# A minibinder on the helices and loops of a Trichosporonaceae thioesterase domain

The binder covered a surface of two textures on a thioesterase domain-containing protein from Trichosporonaceae: a helical patch and a neighbouring spread of proline-rich loops. Nothing here was measured, and every structure and outcome is a computed prediction.

Target sequence: MATMTPSTRDDIENFKRLVQHAPFGAGLALNIAPYATDPIPPLNLRGGRNAEGWRAVYEGVVQPEWGNPMGAMHGAAVAWVVDTCTSAAIVALHTPEFWGPPMTGGVSLTLDTSFFNAAPVGTKIRILVTMERLSPTLANLRCDITEWDTGRRLSSGTHCKTWRPAPSKDKAKA

Starting binder, 64 residues: SLRPITEKQLREAVEAFAFLHWVKNGKKATDAQLEDDARKFVRGQGYELDADVEAQIKRLAREQ

Predicted starting complex, target first:
């Protein structure tokens, strides 16, 4: 089993800076933090990284403002966590050669969630992001959310992002 | 054959790299850091990097 590197105070501050640029999800962002990652892979010959299998763990405690009327983590809050934590993983692995406009982490093609067990307010959650595929134009990530102390499965999601390929201006480039 | 990059595309890239540097370091990127990132982007995405693009990169980095 690979040894993960614990996240530092700087990593926590970096995450906060990343998520604060948009007001959506502020109540979630305040209570989610990086916990540990696999070592960042070195640059490959193309200026990217061979990062398939790379993992990042985030932690949080379910807050009342994340709740649905039943006092458990809202499905939309799960989707936000999947979107945000998988996007943060892409930023951690970012190289200028592989990512560009209009967005620093590309645009979402799909964002899926699945729900297995409720996460009541007060539950400490473990948010595991796995880079499943990374190419110069596309990233597929998986996110698994479990109860921290027991490993009980709560929810999961997938996120496929792409760096927009420039549309061909001439058909000769197709 | 390498394709031309527009000023709009290049500006958006430089602005994104400035943001990423701030996110990752908590401080403003230097002009040299942004210029280096922009050159890597232009070449890595298959755009032509000529003297005009180089001049734009320097100007855009300085504007950040």
């Amino acid at each position: 089993m690979a040894t993960m590197t614990p996240s530092t105070r700087d990593d926590i501050e970096n995450f906060k800076r990343l998520v604060q640029h948009a007001p959506f999800g502020a109540g979630l962002a305040l209570n989610i933090a990086p916990y540990a990652t696999d070592p960042i892979p070195p640059l490959n010959l193309r200026g990217g990284r061979n990062a398939e299998g790379w993992r990042a763990v985030y932690e949080g405690v379910v807050q009342p403002e994340w709740g649905n009327p039943m006092g458990a983590m809202h499905g939309a809050a799960v989707a936000w966590v999947v979107d945000t934590c998988t996007s943060a993983a892409i930023v951690a692995l970012h190289t200028p050669e592989f990512w560009g406009p209009p967005m620093t982490g590309g645009v979402s093609l799909t964002l899926d969630t699945s729900f297995f067990n409720a996460a009541p307010v007060g539950t400490k959650i473990r948010i595991l992001v796995t880079m499943e595929r990374l190419s110069p134009t596309l990233a597929n990530l998986r996110c698994d959310i479990t109860e921290w102390d027991t490993g009980r499965r709560l929810s999961s999601g997938t996120h496929c992002k792409t760096w927009r390929p420039a549309p061909s201006k001439d058909k000769a480039k197709a | 054959s390498l394709r031309p990059i527009t000023e709009k595309q290049l500006r958006e890239a430089v602005e994104a790299f400035a943001f990423l540097h701030w996110v990752k370091n908590g401080k403003k990127a230097t002009d040299a850091q942004l210029e280096d990132d922009a050159r890597k982007f232009v070449r890595g995405q298959g755009y032509e990097l000529d003297a005009d693009v180089e001049a734009q990169i320097k100007r855009l980095a300085r504007e950040q």

In the starting model, binder helix 1 ran from target P101 across H94 and V91 to the helical residues N14, R17, L18 and H21. Binder helix 2 lay against target P96, E97 and P101. Each variant was built on the working design, the best one so far, and compared with it.

## The face of helix 1

In the presence of Q9E, predicted binding appeared enhanced. Binder Q9 had made no lasting contact, and the glutamate only grazed target P101. Farther along the helix, binder A16 came to rest against target M103. A small adjustment in the seating of the helix may have helped, but the contacts did not show why a negative charge was preferred. Q9E entered the working design.

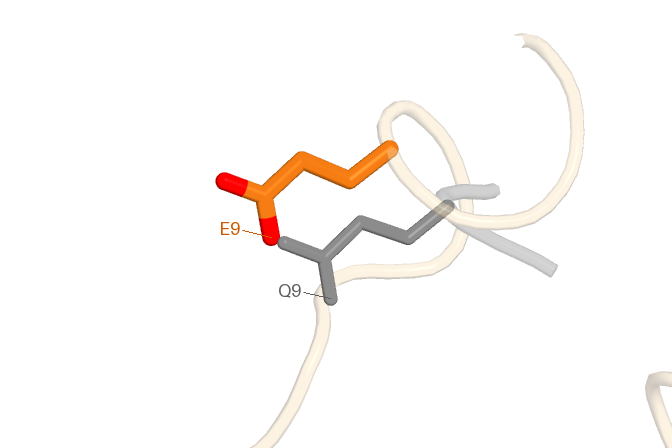
Q9E, with no target residue near enough to draw; close-ups show the old side chain in gray, the new in orange and target residues in blue. Each close-up shows one of several predicted models, with close polar atoms joined by dashes; a bond that most other predictions lack is treated as absent in the text.

The computed outcome of F17Y was a large loss of binding. Binder F17 had lain against target P96 and W99. The tyrosine kept P96, hydrogen-bonded to its backbone and exchanged W99 for P101, while binder K24 lost both its packing and its hydrogen bond with target V91. Accommodating the hydroxyl may have disturbed the helix at a cost the new bond could not repay. F17 stayed.

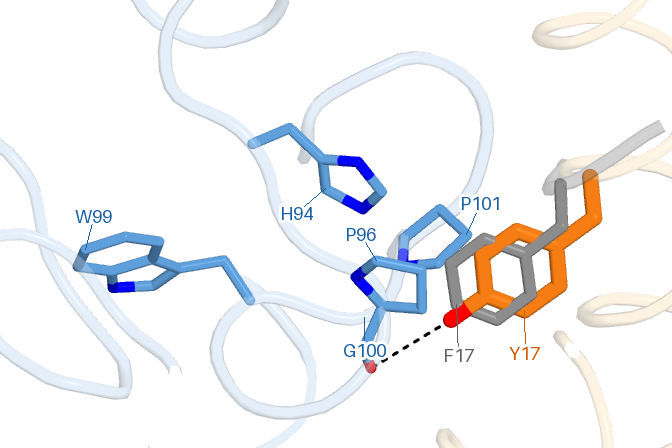
F17Y beside target H94, P96, W99, G100 and P101.

Were the binder to take on W22Q, the predicted result would be a steep loss of binding. Binder W22 had rested against target R17 and also made a backbone hydrogen bond to it. Glutamine preserved the bond but not the packing. A broad indole ring suits the flat, charged end of an arginine, and that pairing was probably what went missing. The tryptophan was kept.

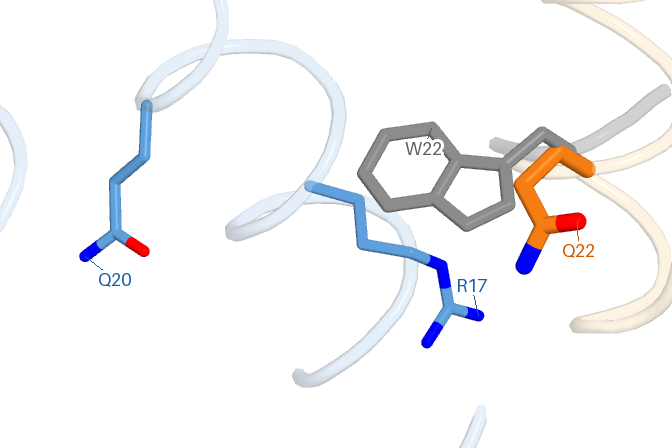
W22Q with target R17 and Q20.

With L20M, the working design remained the better predicted binder. Binder L20 had nestled among target V91, H94 and W99, and methionine held the first two while trading W99 for T104. Both side chains are nonpolar, so the difference may have lain in shape, with branched leucine fitting better than a longer, more flexible chain.

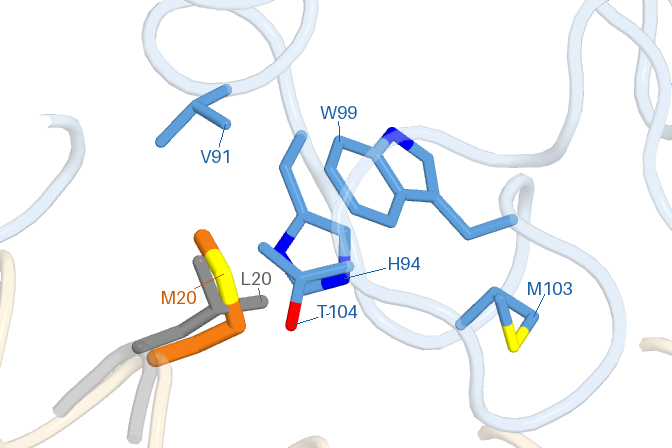
L20M among target V91, H94, W99, M103 and T104.

E9V+E12Y+A13G+Y47R seemed to diminish modelled affinity. Binder V9 reached target P165, but Y12 had a weaker hold on P101 than E12 had, and G13 merely brushed that proline. In a binder loop, R47 gave up the tyrosine's contact with target P167. The binder shifted, separating A16 from target M103 and breaking the hydrogen bond from Q45 to the target E97 backbone. No single change could be blamed, and all were dropped.

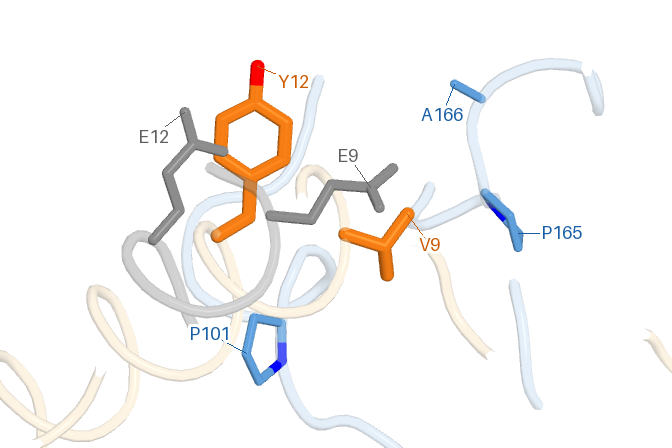
E12Y and E9V near target P101, P165 and A166.

In the presence of L20Q, predicted binding appeared sharply diminished. Glutamine stayed against target H94 and hydrogen-bonded to it, but lost the leucine's contacts with V91 and W99. A new contact between binder E9 and target R164 did not make up for this. Together with L20M, the result suggested a site that valued both nonpolar character and leucine's shape, so L20 remained.

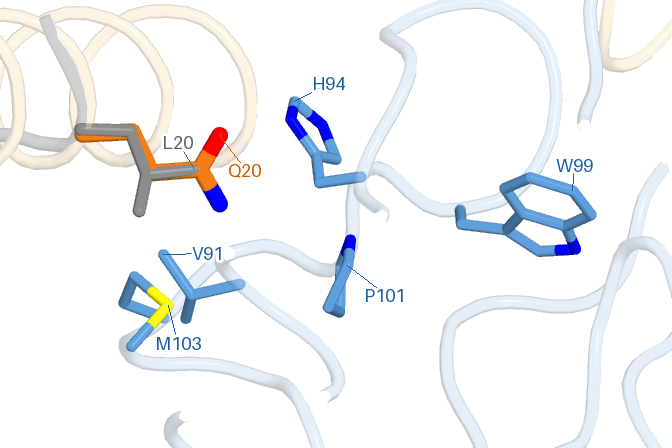
L20Q with target V91, H94, W99, P101 and M103.

## The two helices and the loops they meet

The outcome of S1R+K24T+D37I+F41V was a large predicted loss, and the variant could not be placed reliably on the target. Beforehand, binder K24 had hydrogen-bonded to target H94 and the V91 backbone, D37 had touched P96, and F41 had covered G100 and P101. Binder S1 had only skimmed target S168. Shortening side chains on both helices at once may have removed too much support, though the separate effects were unknown. The set was discarded.

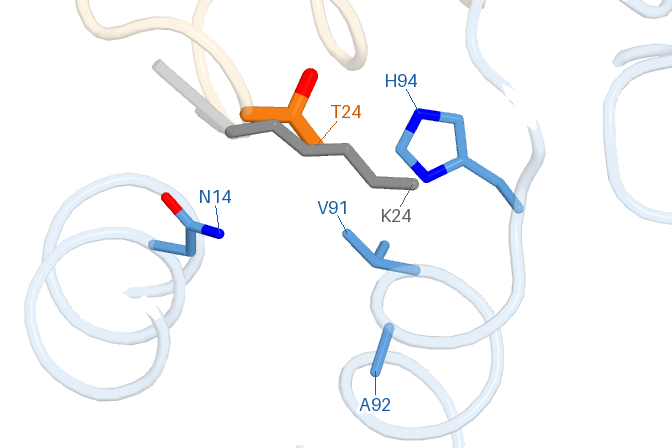
The K24T site with target N14, V91, A92 and H94.

Were the binder to adopt E15Y, modelled binding would weaken. Binder E15 had been in marginal contact with target M103, and tyrosine found no steady partner. The contacts explained little, beyond showing that an added ring need not add interface. E15 was retained.

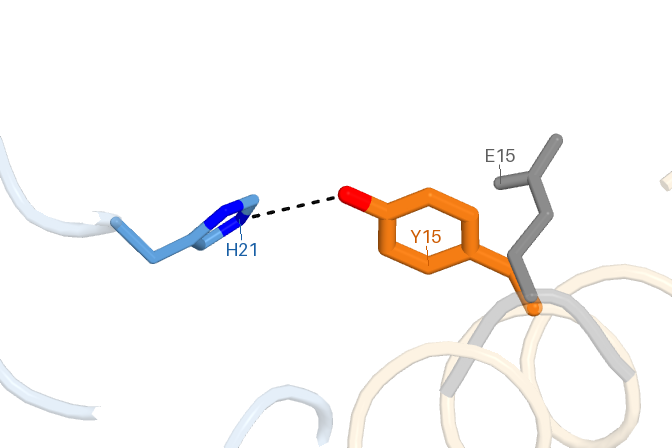
E15Y near target H21.

With A16G, the working design was outperformed in predicted binding. Binder A16 had leaned on target M103, whereas glycine just brushed P101, and the binder settled into a new position. Binder F17 gained target P101 and F41 gained P102 and P165, while L20 left V91 and K40 left E97. Glycine usually costs helix stability, but removing the methyl group may have let the aromatic residues sit better on the prolines. A16G was carried forward.

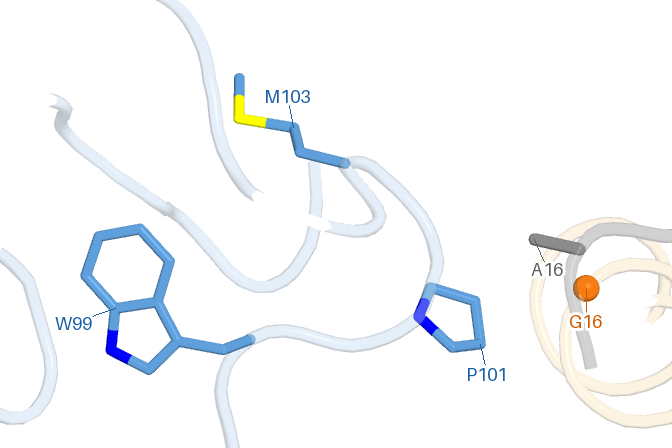
A16G beside target W99, P101 and M103.

F41Y seemed to reduce predicted affinity. On binder helix 2, F41 had been resting on target P102 and P165. Tyrosine kept P102, met W163 and hydrogen-bonded to R164, but lost P165. As at binder position 17, a hydroxyl brought a new bond and a poorer outcome, perhaps because it drew the ring from its preferred nonpolar seat. F41 stayed.

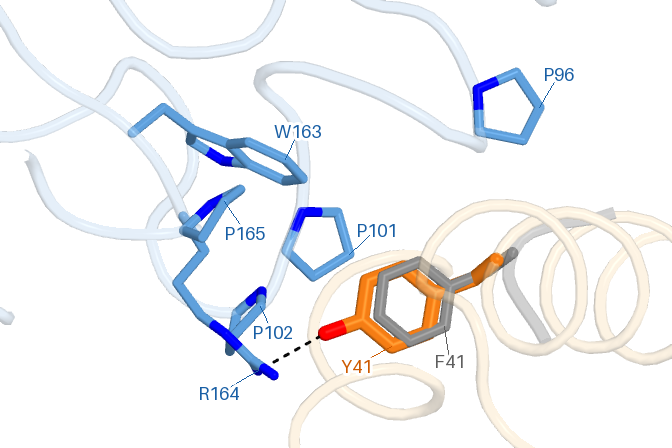
F41Y among target P96, P101, P102, W163, R164 and P165.

In the presence of S1D+E12A+N25F+G26Q, computed binding appeared much diminished. Binder position 1 stayed clear of the target, and A12 kept only a faint touch on P101. F25 lost the asparagine's light contacts with target N14 and R17, while Q26 settled against R17 and binder K40 regained E97. These modest differences did not account for so large a drop. Replacing a loop glycine can strain a turn, but that was not tested alone, and nothing was kept.

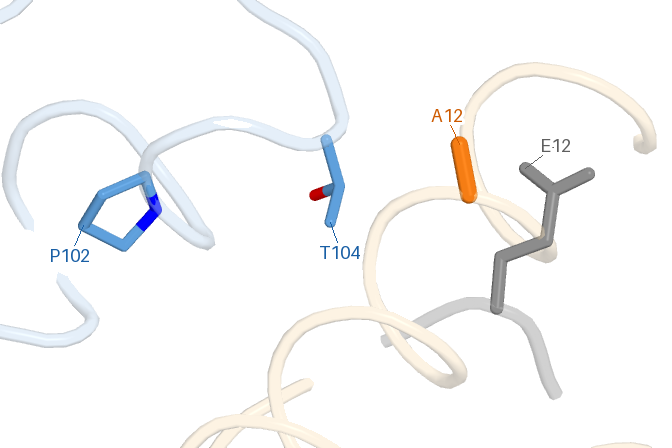
E12A with target P102 and T104.

## The target's helical patch and the E97 loop

The predicted outcome of F19T was a severe loss of binding. Threonine still touched target H21, as binder F19 had, but the binder moved. Its V23 came away from target R17 and its Q45 from P165, although K40 picked up E97. The large ring had probably helped set the position of the whole binder, which a small side chain could not do. F19 was retained.

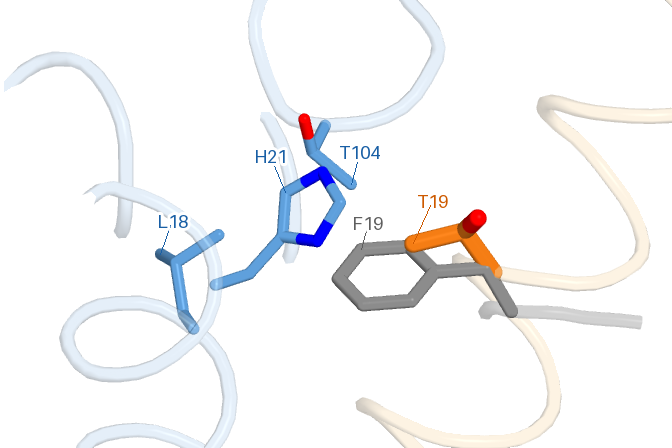
F19T next to target L18, H21 and T104.

Were the binder to carry W22R, the expected result would be far weaker binding. Arginine only glanced off target R17, losing both the tryptophan's packing and the backbone hydrogen bond, while binder K40 again reached target E97. Like charges may have repelled, but neutral glutamine had also fared very poorly here, so loss of the indole was the likelier common cause. W22 stayed.

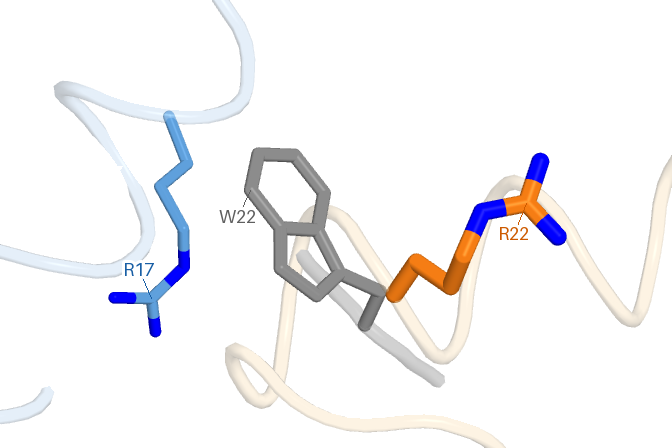
W22R facing target R17.

With A32E+V42L+G44A+Q45N, all on binder helix 2, the working design was surpassed as a predicted binder. G44 had hardly reached target E97, whereas alanine sat against both E97 and F98. N45 kept the glutamine's hydrogen bond to the E97 backbone and its contact with P165, and added W163. Binder K40 also met E97, while positions 32 and 42 stayed off the target. A closer fit and a steadier helix were plausible reasons, but the credit belonged to the group, which was adopted whole.

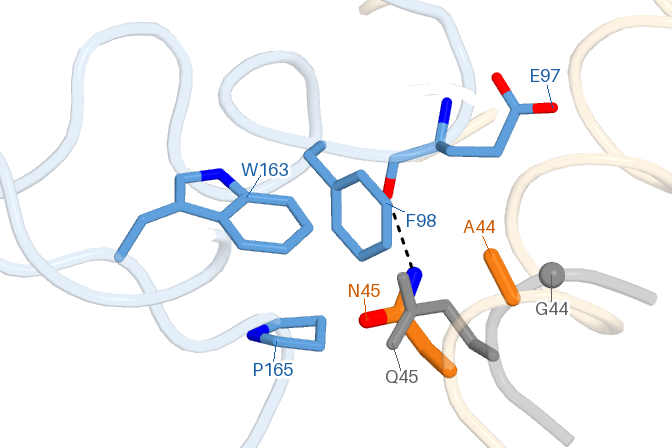
Q45N and G44A with target E97, F98, W163 and P165.

F19Y seemed to cut predicted affinity drastically. Binder F19 had lain against target H21, but the tyrosine variant gave no trustworthy model of the complex, so its contacts could not be read. Taken with F19T, this hinted at a site needing a ring of phenylalanine's size with no polar tip. F19 remained.

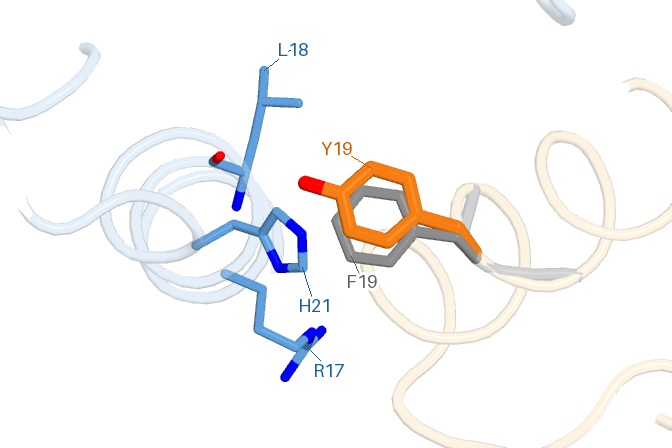
F19Y laid onto the earlier design's pose, with target R17, L18 and H21.

In the presence of G16W+V23E+N25Q+D37T, modelled binding appeared greatly diminished, and no dependable placement emerged. Binder V23 had touched target L18 and made a backbone hydrogen bond to R17, and D37 had met P96. G16 and N25 had made only light contacts. Tryptophan may have crowded a spot where glycine had beaten alanine, and glutamate would be a poor partner for L18, but neither effect was isolated. The set was dropped.

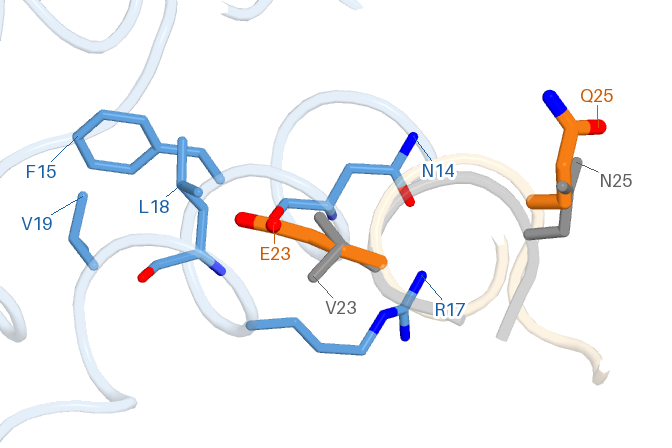
V23E and N25Q laid onto the earlier design's pose, with target N14, F15, R17, L18 and V19.

## The complete interface

The best design carried Q9E+A16G+A32E+V42L+G44A+Q45N. It was predicted to bind far better than the starting design, and its interface was modelled with confidence.

Final binder: SLRPITEKELREAVEGFAFLHWVKNGKKATDEQLEDDARKFLRANGYELDADVEAQIKRLAREQ

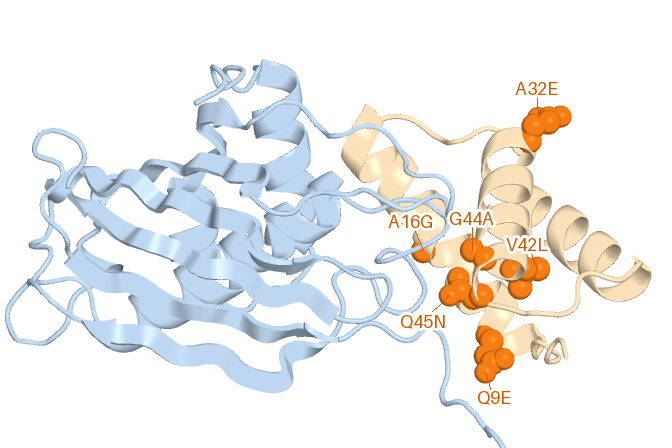
The final complex, with the target in pale blue, the binder in pale orange and side chains that differ from the start as orange spheres.

At the target's helical patch, the predictions favored aromatic side chains on the binder: W22 against R17 and F19 against H21. Beside them, binder V23 covered target L18, and backbone hydrogen bonds ran from W22 and V23 to R17 and from K24 to N14. V23 and K24 were changed only in groups, so their side-chain needs were less certain.

Over the target's loops, the predictions favored nonpolar fit: binder L20 against H94, P101 and T104, F17 on P96 and P101, and F41 on P102, W163 and P165. Glycine was preferred to alanine at binder position 16, and glutamate to glutamine at 9. Binder A44 and N45 suited the surface around target E97, with N45 bonded to its backbone, though they were supported only as part of a set.

The predictions argued against tyrosine at binder positions 15, 17, 19 and 41, threonine at 19, methionine or glutamine at 20, and glutamine or arginine at 22. Above all, they disfavored trading a well-seated nonpolar side chain for a new hydrogen bond.